# Side-chain swaps in a nanobody against a Bacillota nucleotidyltransferase domain-containing protein

Target, a nucleotidyltransferase domain-containing protein from Bacillota: MDILTVLNSKDIIVKKITHHIELFNTFKKVYLFGSIVSKKRNPNDVDLLLIYEEFSSELLKDLDMIRTVFNQLYGLSFDLNVLSEAEEKESNFLGRLNSNYLRIK

Starting nanobody, numbered sequentially along the chain: EVQLVESGGGLVQAGGSLRLSCAASGFTFSTNSFGWYRQAPGKQRVVVASITSRGSTYYSNSVKGRFTISRDNAKNTVYLQMNSLKPEDTAVYYCAKGFSSIRFFSDELVDYWGQGTQVTVSS

Here is the predicted structure of the unmutated complex.
Amino acid sequence: MDILTVLNSKDIIVKKITHHIELFNTFKKVYLFGSIVSKKRNPNDVDLLLIYEEFSSELLKDLDMIRTVFNQLYGLSFDLNVLSEAEEKESNFLGRLNSNYLRIK
Amino acid sequence: EVQLVESGGGLVQAGGSLRLSCAASGFTFSTNSFGWYRQAPGKQRVVVASITSRGSTYYSNSVKGRFTISRDNAKNTVYLQMNSLKPEDTAVYYCAKGFSSIRFFSDELVDYWGQGTQVTVSS
Repeated sequence: MDILTVLNSKDIIVKKITHHIELFNTFKKVYLFGSIVSKKRNPNDVDLLLIYEEFSSELLKDLDMIRTVFNQLYGLSFDLNVLSEAEEKESNFLGRLNSNYLRIK
Repeated sequence: EVQLVESGGGLVQAGGSLRLSCAASGFTFSTNSFGWYRQAPGKQRVVVASITSRGSTYYSNSVKGRFTISRDNAKNTVYLQMNSLKPEDTAVYYCAKGFSSIRFFSDELVDYWGQGTQVTVSS
């Protein structure tokens, strides 16, 4: 997989997510990471980190809608990682990615 | 009738090893994420390790390098290999399944809990 293919794949995914950003309303921050960012691959599986402030039942509904809409429209399968702001800080999840991520929201 | 049944807990000397198993039934195992949590006396239940349906793993800082989470889709079983055990690892350990393939840390995102298995590490 060449560098041009990797850049096009992550740019395309960022555009698709941005086009549907309203599906992520219960999340304060959204990051793309994993192999599509770091390993220069074009996988069907896309790693997202979704950070919320306060849990709500609407969050579960949004997660189901995100998975359904992106699979039905684009054939994308997300690996969703859902953390509160406190959990992300405590785990240092973003720090462990060593800048190999893109912030979308 | 989702069931998560933990086994493999017990008493072990510091520096020893234990392997926890979580036998799962009543749902499609291969598409789910799982986590191991622990609760020490008087403390909140916290995530120790998690594994996604595709095998991606996470470990808390306190166990990274000592514990290994794994899954066997053919046996519908999740494992936690615990090496170099310390008295601080003493807790009830819980297997948890999430909603589909979603990785989670928060108790509120757990779909089902196992009943727990006691791990006691003596000094």

All structures here were computed, and every effect on binding is a prediction rather than a measurement.

## Phe99His and Ile102Val

With Phe99His and Ile102Val, both in the binder's CDR3 loop, predicted binding went up. His99 rested against target Leu60, as the phenylalanine had, and the smaller Val102 kept the isoleucine's hydrophobic contacts with target Leu63, Leu80 and Val82. These unchanged contacts did not explain the gain, and this variant alone could not separate the two swaps. Both were carried forward.

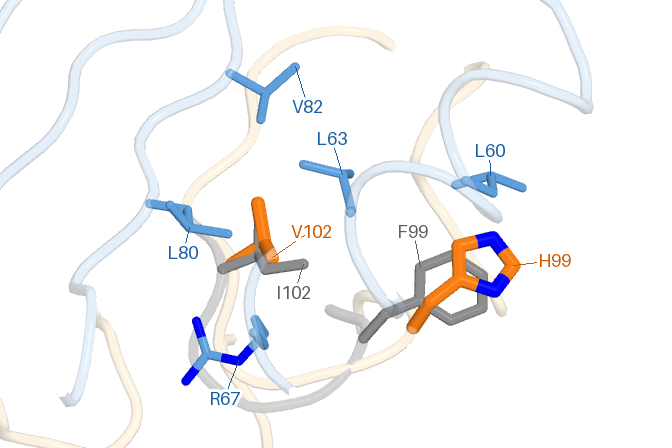
Phe99His and Ile102Val near target Leu60, Leu63, Leu80 and Val82, with old side chains in gray, new ones in orange and target residues in blue. The close-ups each come from a single predicted structure, whose polar contacts are dashed; the text follows the consensus of the predictions, so the two can differ.

## Val102Ile

The Val102Ile variant was predicted to bind about on par with the best design so far. The restored isoleucine touched target Leu63, Leu80 and Val82 and also reached Arg67, to no evident benefit. Either branched hydrophobic side chain seemed to suit this patch, which suggested that His99 accounted for the earlier gain. Val102 stayed.

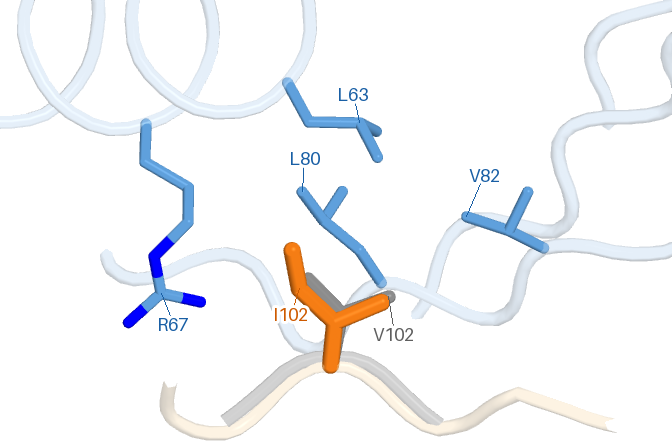
Val102Ile among target Leu63, Arg67, Leu80 and Val82.

## Phe105Ser and Leu109Phe

The change was Phe105Ser with Leu109Phe, and the binder's modelled hold became far looser. In CDR3, Phe105 had lain against target Leu83 and Glu87, and Leu109 against target Phe55 and Val82. The variant could not be placed reliably on the target, so there were no new contacts to read. Removing one ring may have cost packing, and adding another may have crowded the loop. Neither swap was kept.

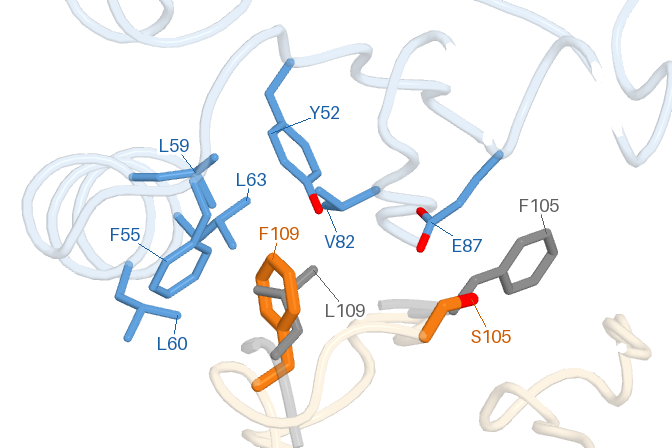
Phe105Ser and Leu109Phe with target residues including Phe55, Val82 and Glu87.

## Ser101Asp

Following Ser101Asp, the target was expected to be bound better than by the best design so far. Ser101 in CDR3 had only grazed target Arg67, whereas Asp101 hydrogen-bonded to it through the binder's backbone. A negative side chain may be welcome near an arginine, although no salt bridge appeared.

Elsewhere, binder Ser56 and Tyr58 gained hydrogen bonds to target Asp79 and Arg96, respectively, while some contacts lapsed, including a backbone bond from binder Arg103 to target Val82. The benefit may therefore have involved a wider resettling of the interface. Asp101 was carried forward.

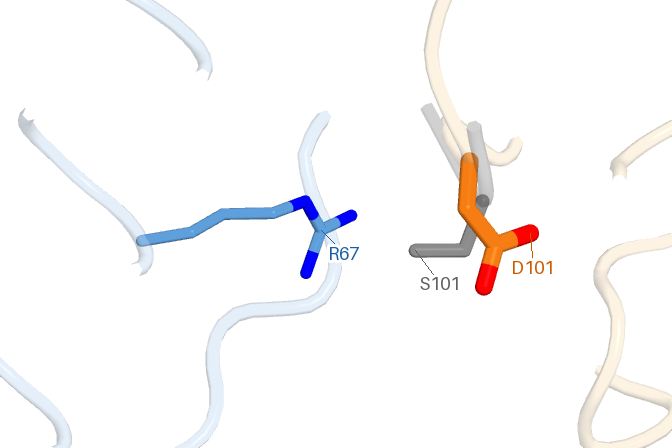
Ser101Asp beside target Arg67.

## Asp107Ala and Leu109Phe

Introduced together into CDR3, Asp107Ala and Leu109Phe lowered the predicted affinity. Locally, both looked attractive. Ala107 made no lasting contact but removed a negative charge near target Glu87. Phe109 kept the leucine's contacts with target Phe55 and Val82 and added Tyr52, Leu59, Leu60 and Leu63.

However, binder Tyr58, Tyr59 and Asn61 each lost an interaction with target Arg96. Extra bulk in one place may have shifted the binder at another, though the effects of the two swaps could not be separated. Both were dropped.

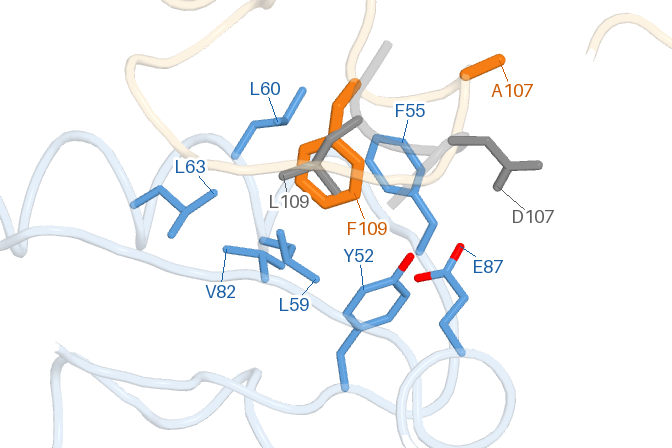
Asp107Ala and Leu109Phe with target Tyr52, Phe55, Leu59, Leu60, Leu63, Val82 and Glu87.

## Tyr58Asn and Asp101Gly

Tyr58Asn with Asp101Gly seemed to hurt predicted binding badly. Tyr58 in CDR2 had leaned on target Phe93 and hydrogen-bonded to target Arg96, while the backbone of binder Asp101 had bonded to target Arg67. No dependable arrangement of the complex emerged for the variant. Asparagine lacks tyrosine's ring and reach, and glycine makes a loop more flexible, so either swap could have contributed. Tyr58 and Asp101 stayed.

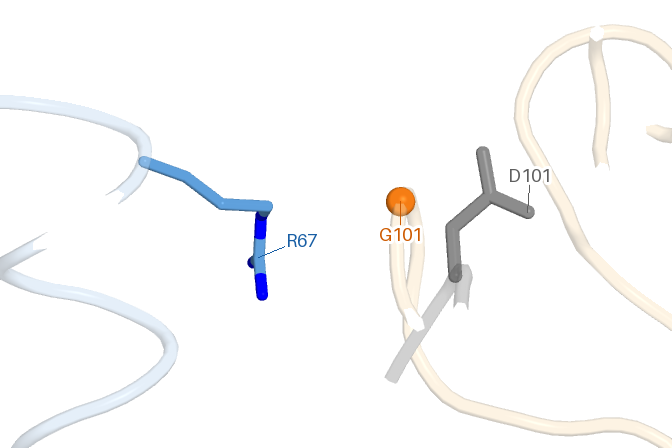
The Asp101Gly swap beside target Arg67.

## Arg103Leu

With Arg103Leu, predicted binding went down. Arg103 in CDR3 had paired its backbone with that of target Leu80, and had both touched and hydrogen-bonded to target Asn81. Leucine kept the packing and even extended the backbone pairing to target Val82, but its nonpolar side chain could not bond to Asn81. The hydrogen bond from binder Tyr58 to target Arg96 also disappeared. These polar losses plausibly outweighed the added pairing, and Arg103 was retained.

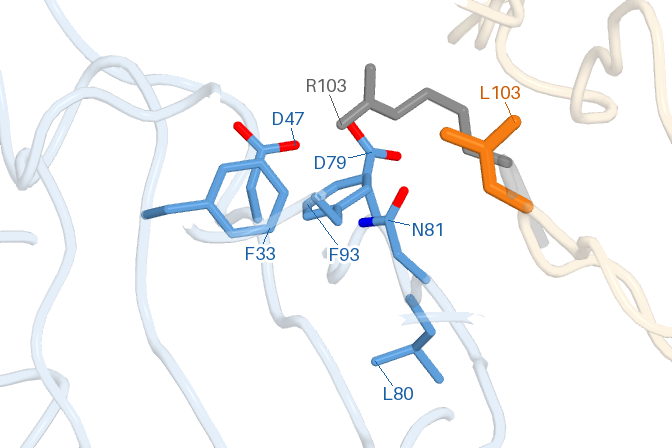
Arg103Leu with target residues including Asp79, Leu80 and Asn81.

## Phe104Gly

The Phe104Gly variant was computed to bind more strongly than the best design so far. Phe104 in CDR3 had contacted target Asn81, Leu83 and Phe93, with backbone hydrogen bonds to Asn81 and Val82. Glycine merely brushed target Val82.

Elsewhere, binder His99 gained a hydrogen bond to target Asp64, while binder Glu108 lost one to target Tyr52 and binder Asn61 stopped packing against target Arg96. The contacts, mostly losses, did not readily explain the improvement. Glycine may have let the loop settle with less strain. Gly104 was carried forward.

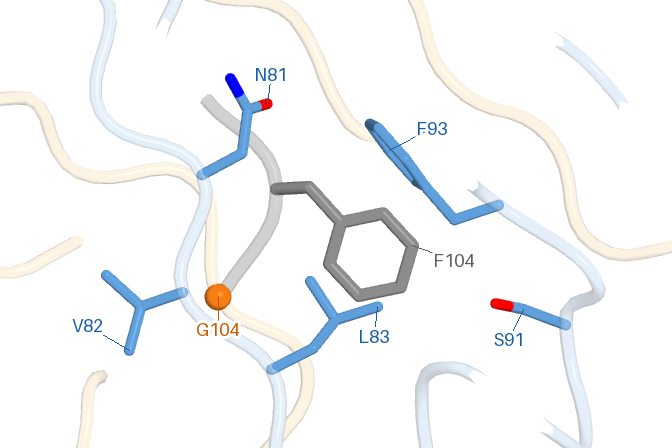
Phe104Gly near target Asn81, Val82, Leu83, Ser91 and Phe93.

## Phe105Ser

The change was Phe105Ser alone, and the predicted hold on the target was looser. Serine formed a hydrogen bond to target Glu87 but gave up the ring's packing against Leu83 and Glu87. Binder Tyr59 also lost its backbone bond to target Arg96, and binder Leu109 came away from target Phe55. A small polar group apparently could not replace a broad nonpolar surface, so Phe105 stayed.

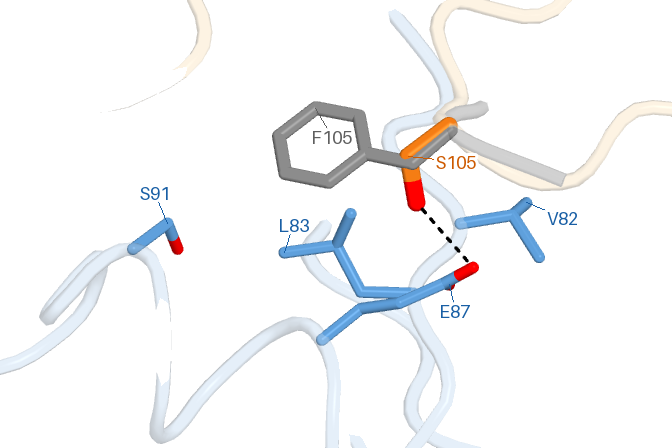
Phe105Ser near target Val82, Leu83, Glu87 and Ser91.

## Ser106Trp

Following Ser106Trp, the target was predicted to be bound less well than by the best design so far. Ser106 in CDR3 had made only glancing contact with target Tyr52 and Glu87. Tryptophan, for all its size, only skimmed target Val82 and Glu87, and binder Asp101 lost its backbone bond to target Arg67. The ring seemed to find no pocket and may have disturbed the loop. Ser106 was kept.

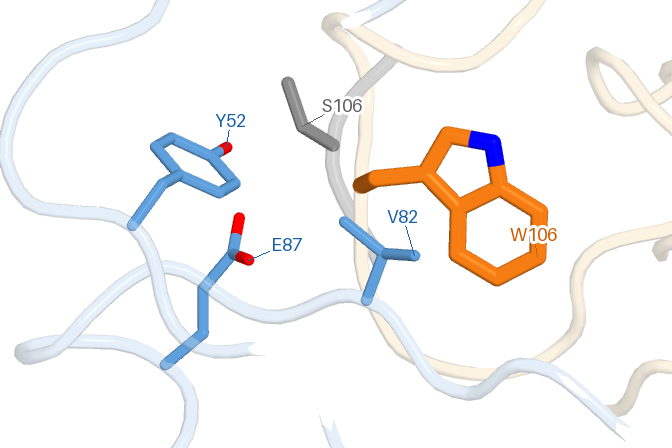
Ser106Trp near target Tyr52, Val82 and Glu87.

## Thr52Arg

Introduced into the binder's CDR2, Thr52Arg improved the computed affinity. Threonine had scarcely reached target Asp79. The longer arginine lay against it and hydrogen-bonded to target Asn81 and the backbone of Leu80. Closer engagement of this strand apparently outweighed the loss of hydrogen bonds from binder Ser100 and Asp101 to target Asp64 and Arg67, respectively. Arg52 was carried forward.

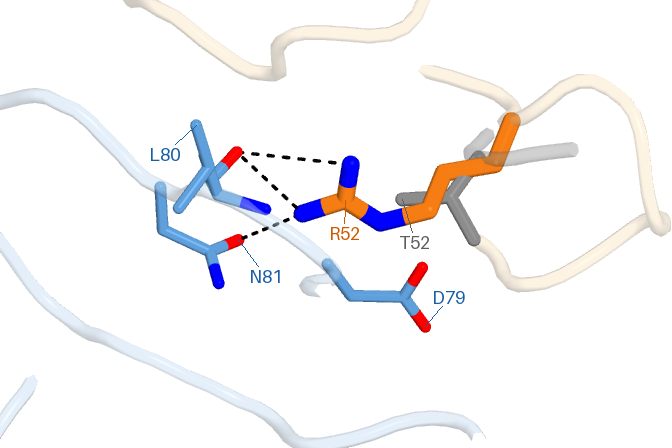
Thr52Arg beside target Asp79, Leu80 and Asn81.

## Tyr59His and Phe105Arg

Tyr59His with Phe105Arg appeared to do great harm to predicted binding. In CDR2, His59 lost the tyrosine's backbone bond to target Arg96 and found no stable partner. In CDR3, Arg105 still touched target Leu83 and formed a salt bridge with Glu90, but no longer rested on Glu87.

Binder Tyr58 also left target Phe93, and binder Arg52 traded its hydrogen bonds for a salt bridge with target Asp79 while approaching the like-charged target Arg67. The new salt bridges evidently did not make up for the losses, though neither swap could be blamed alone. Both were discarded.

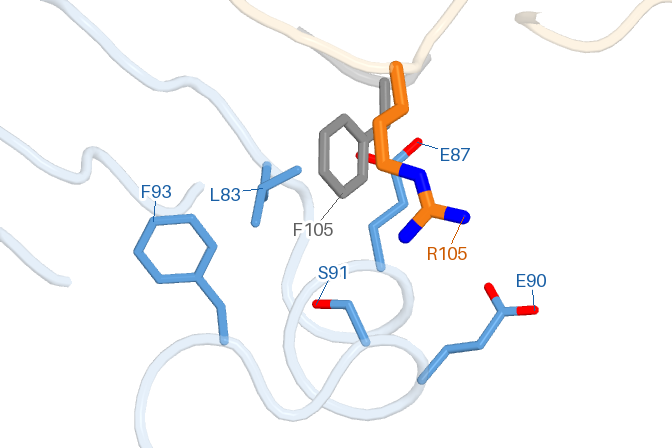
The Phe105Arg swap with target residues including Leu83, Glu87 and Glu90.

## His99Leu

With His99Leu in CDR3, predicted binding fell sharply. Leucine preserved the contact with target Leu60 but could not supply histidine's hydrogen bond to target Asp64. Other contacts shifted too, with binder Arg52 again exchanging its bonds to target Leu80 and Asn81 for a salt bridge with Asp79.

Histidine had now compared favorably with both phenylalanine and leucine, suggesting that this position needed polarity as well as packing. The Asp64 bond may not have been the whole reason, since it was not seen when histidine first came in. His99 stayed.

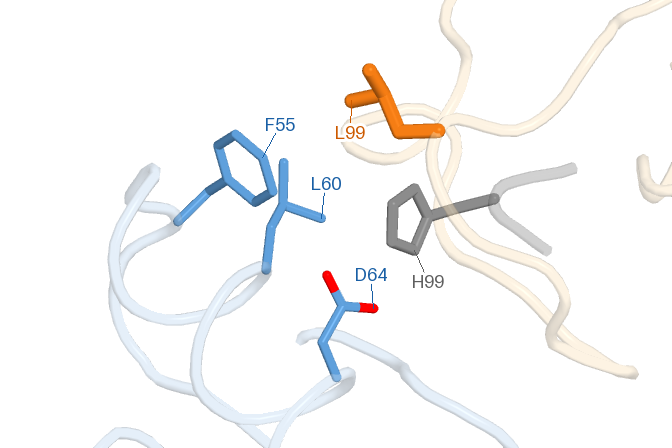
His99Leu near target Phe55, Leu60 and Asp64.

## Arg52Leu

The Arg52Leu variant was predicted to bind more strongly than the best design so far. Leucine kept this CDR2 position in contact with target Asp79 but gave up the hydrogen bonds to target Leu80 and Asn81, and binder Tyr58 lost its contacts with target Arg96. In return, binder Ser100 bonded to target Asp64, and the backbones of Ser100 and Asp101 bonded to target Arg67. Binder Asp101 also no longer sat near the like charge of target Asp79.

Both arginine and leucine packed where threonine had hardly reached, so that packing may have been what mattered, with leucine providing it at less cost to CDR3. Leu52 was carried forward.

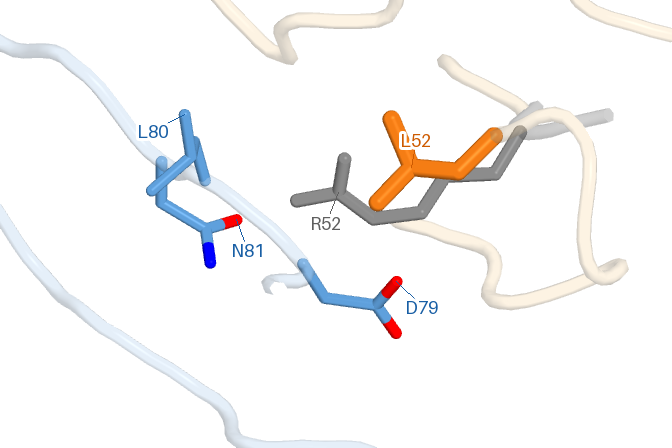
Arg52Leu beside target Asp79, Leu80 and Asn81.

## Phe105Lys

The change was Phe105Lys in CDR3, and the binder's expected hold was far looser. The ring had covered target Leu83 and Glu87, while the lysine variant had no trustworthy placement. Lysine might seem a natural partner for the nearby glutamates, but the result agreed with the serine and arginine variants in suggesting a need for nonpolar packing here. Phe105 stayed.

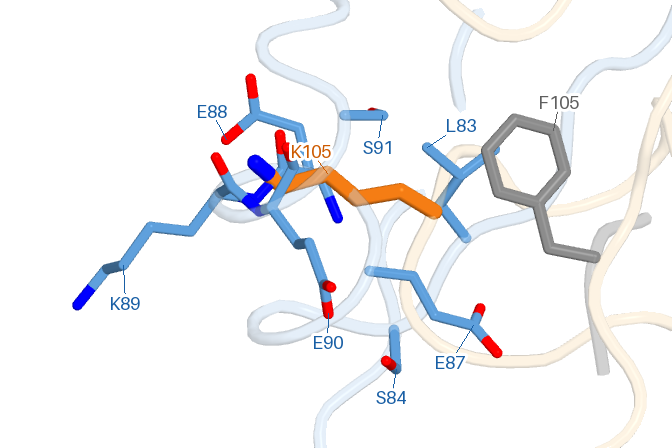
Phe105Lys, laid onto the earlier design's pose, near target Leu83, Glu87, Glu88 and Glu90.

## Ser100Leu

Following Ser100Leu, the target was predicted to be bound far worse than by the best design so far. Ser100 in CDR3 had hydrogen-bonded to target Asp64 and, through its backbone, to target Arg67. The variant's position on the target was too uncertain to assign contacts. Leucine removed the hydroxyl and probably put too much nonpolar bulk beside these charged residues. Ser100 was retained.

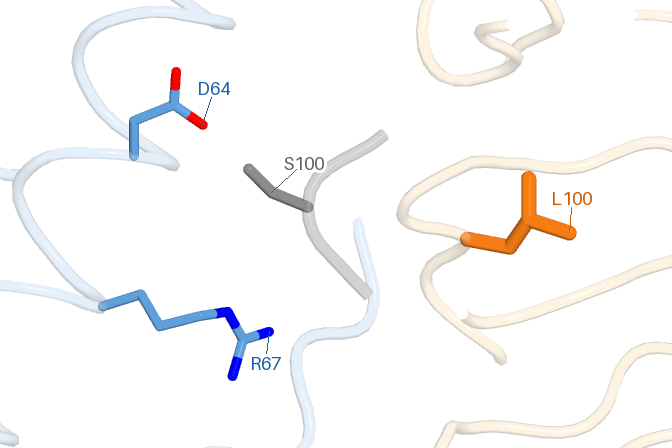
Ser100Leu, superimposed on the earlier design's pose, beside target Asp64 and Arg67.

## The resulting design

The best design overall was the Arg52Leu variant, predicted to bind far better than the starting nanobody. It differed from the start by Thr52Leu, Phe99His, Ser101Asp, Ile102Val and Phe104Gly.

Final sequence: EVQLVESGGGLVQAGGSLRLSCAASGFTFSTNSFGWYRQAPGKQRVVVASILSRGSTYYSNSVKGRFTISRDNAKNTVYLQMNSLKPEDTAVYYCAKGHSDVRGFSDELVDYWGQGTQVTVSS

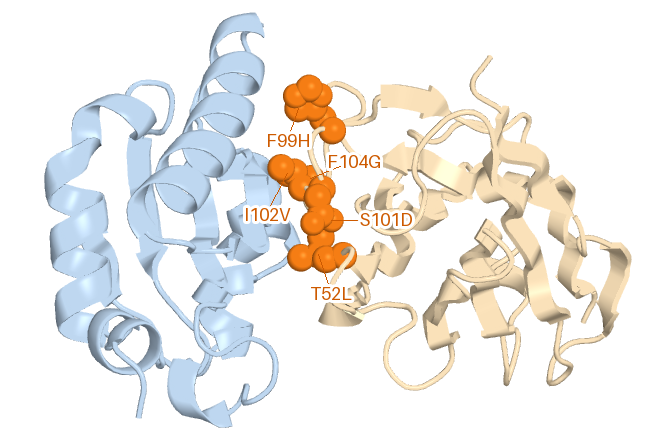
The whole final complex, with the target in pale blue, the binder in pale orange and the side chains that differ from the start as orange spheres.

## What this target wants from a binder

The predictions favored an interface carried mainly by CDR3, beginning with a polar stretch. His99 combined packing against target Leu60 with a hydrogen bond to Asp64, while the small Ser100 and its neighbor Asp101 together engaged target Asp64 and Arg67. Valine or isoleucine at binder position 102 suited the hydrophobic patch of target Leu63, Leu80 and Val82. Binder Arg103 paired with the target's strand and bonded to its Asn81, and glycine was preferred to phenylalanine at 104. Further along, the models favored the ring of Phe105 against target Leu83 and Glu87, and retained Leu109 against target Phe55 and Val82.

In CDR2, leucine at 52 did best against target Asp79. Binder Arg54, which was never varied, formed salt bridges with target Asp45 and Asp79. Binder Tyr58 met target Phe93, and the backbone of binder Tyr59 bonded to target Arg96, though neither tyrosine was swapped alone.

The predictions argued against leucine at binder positions 99, 100 and 103, small polar or positively charged residues at 105, and tryptophan at 106. Phenylalanine at 109 also fared poorly, but was only tried alongside other swaps. Added local contacts were an unreliable guide to predicted affinity, so each swap had to be read together with its effects on the rest of the interface.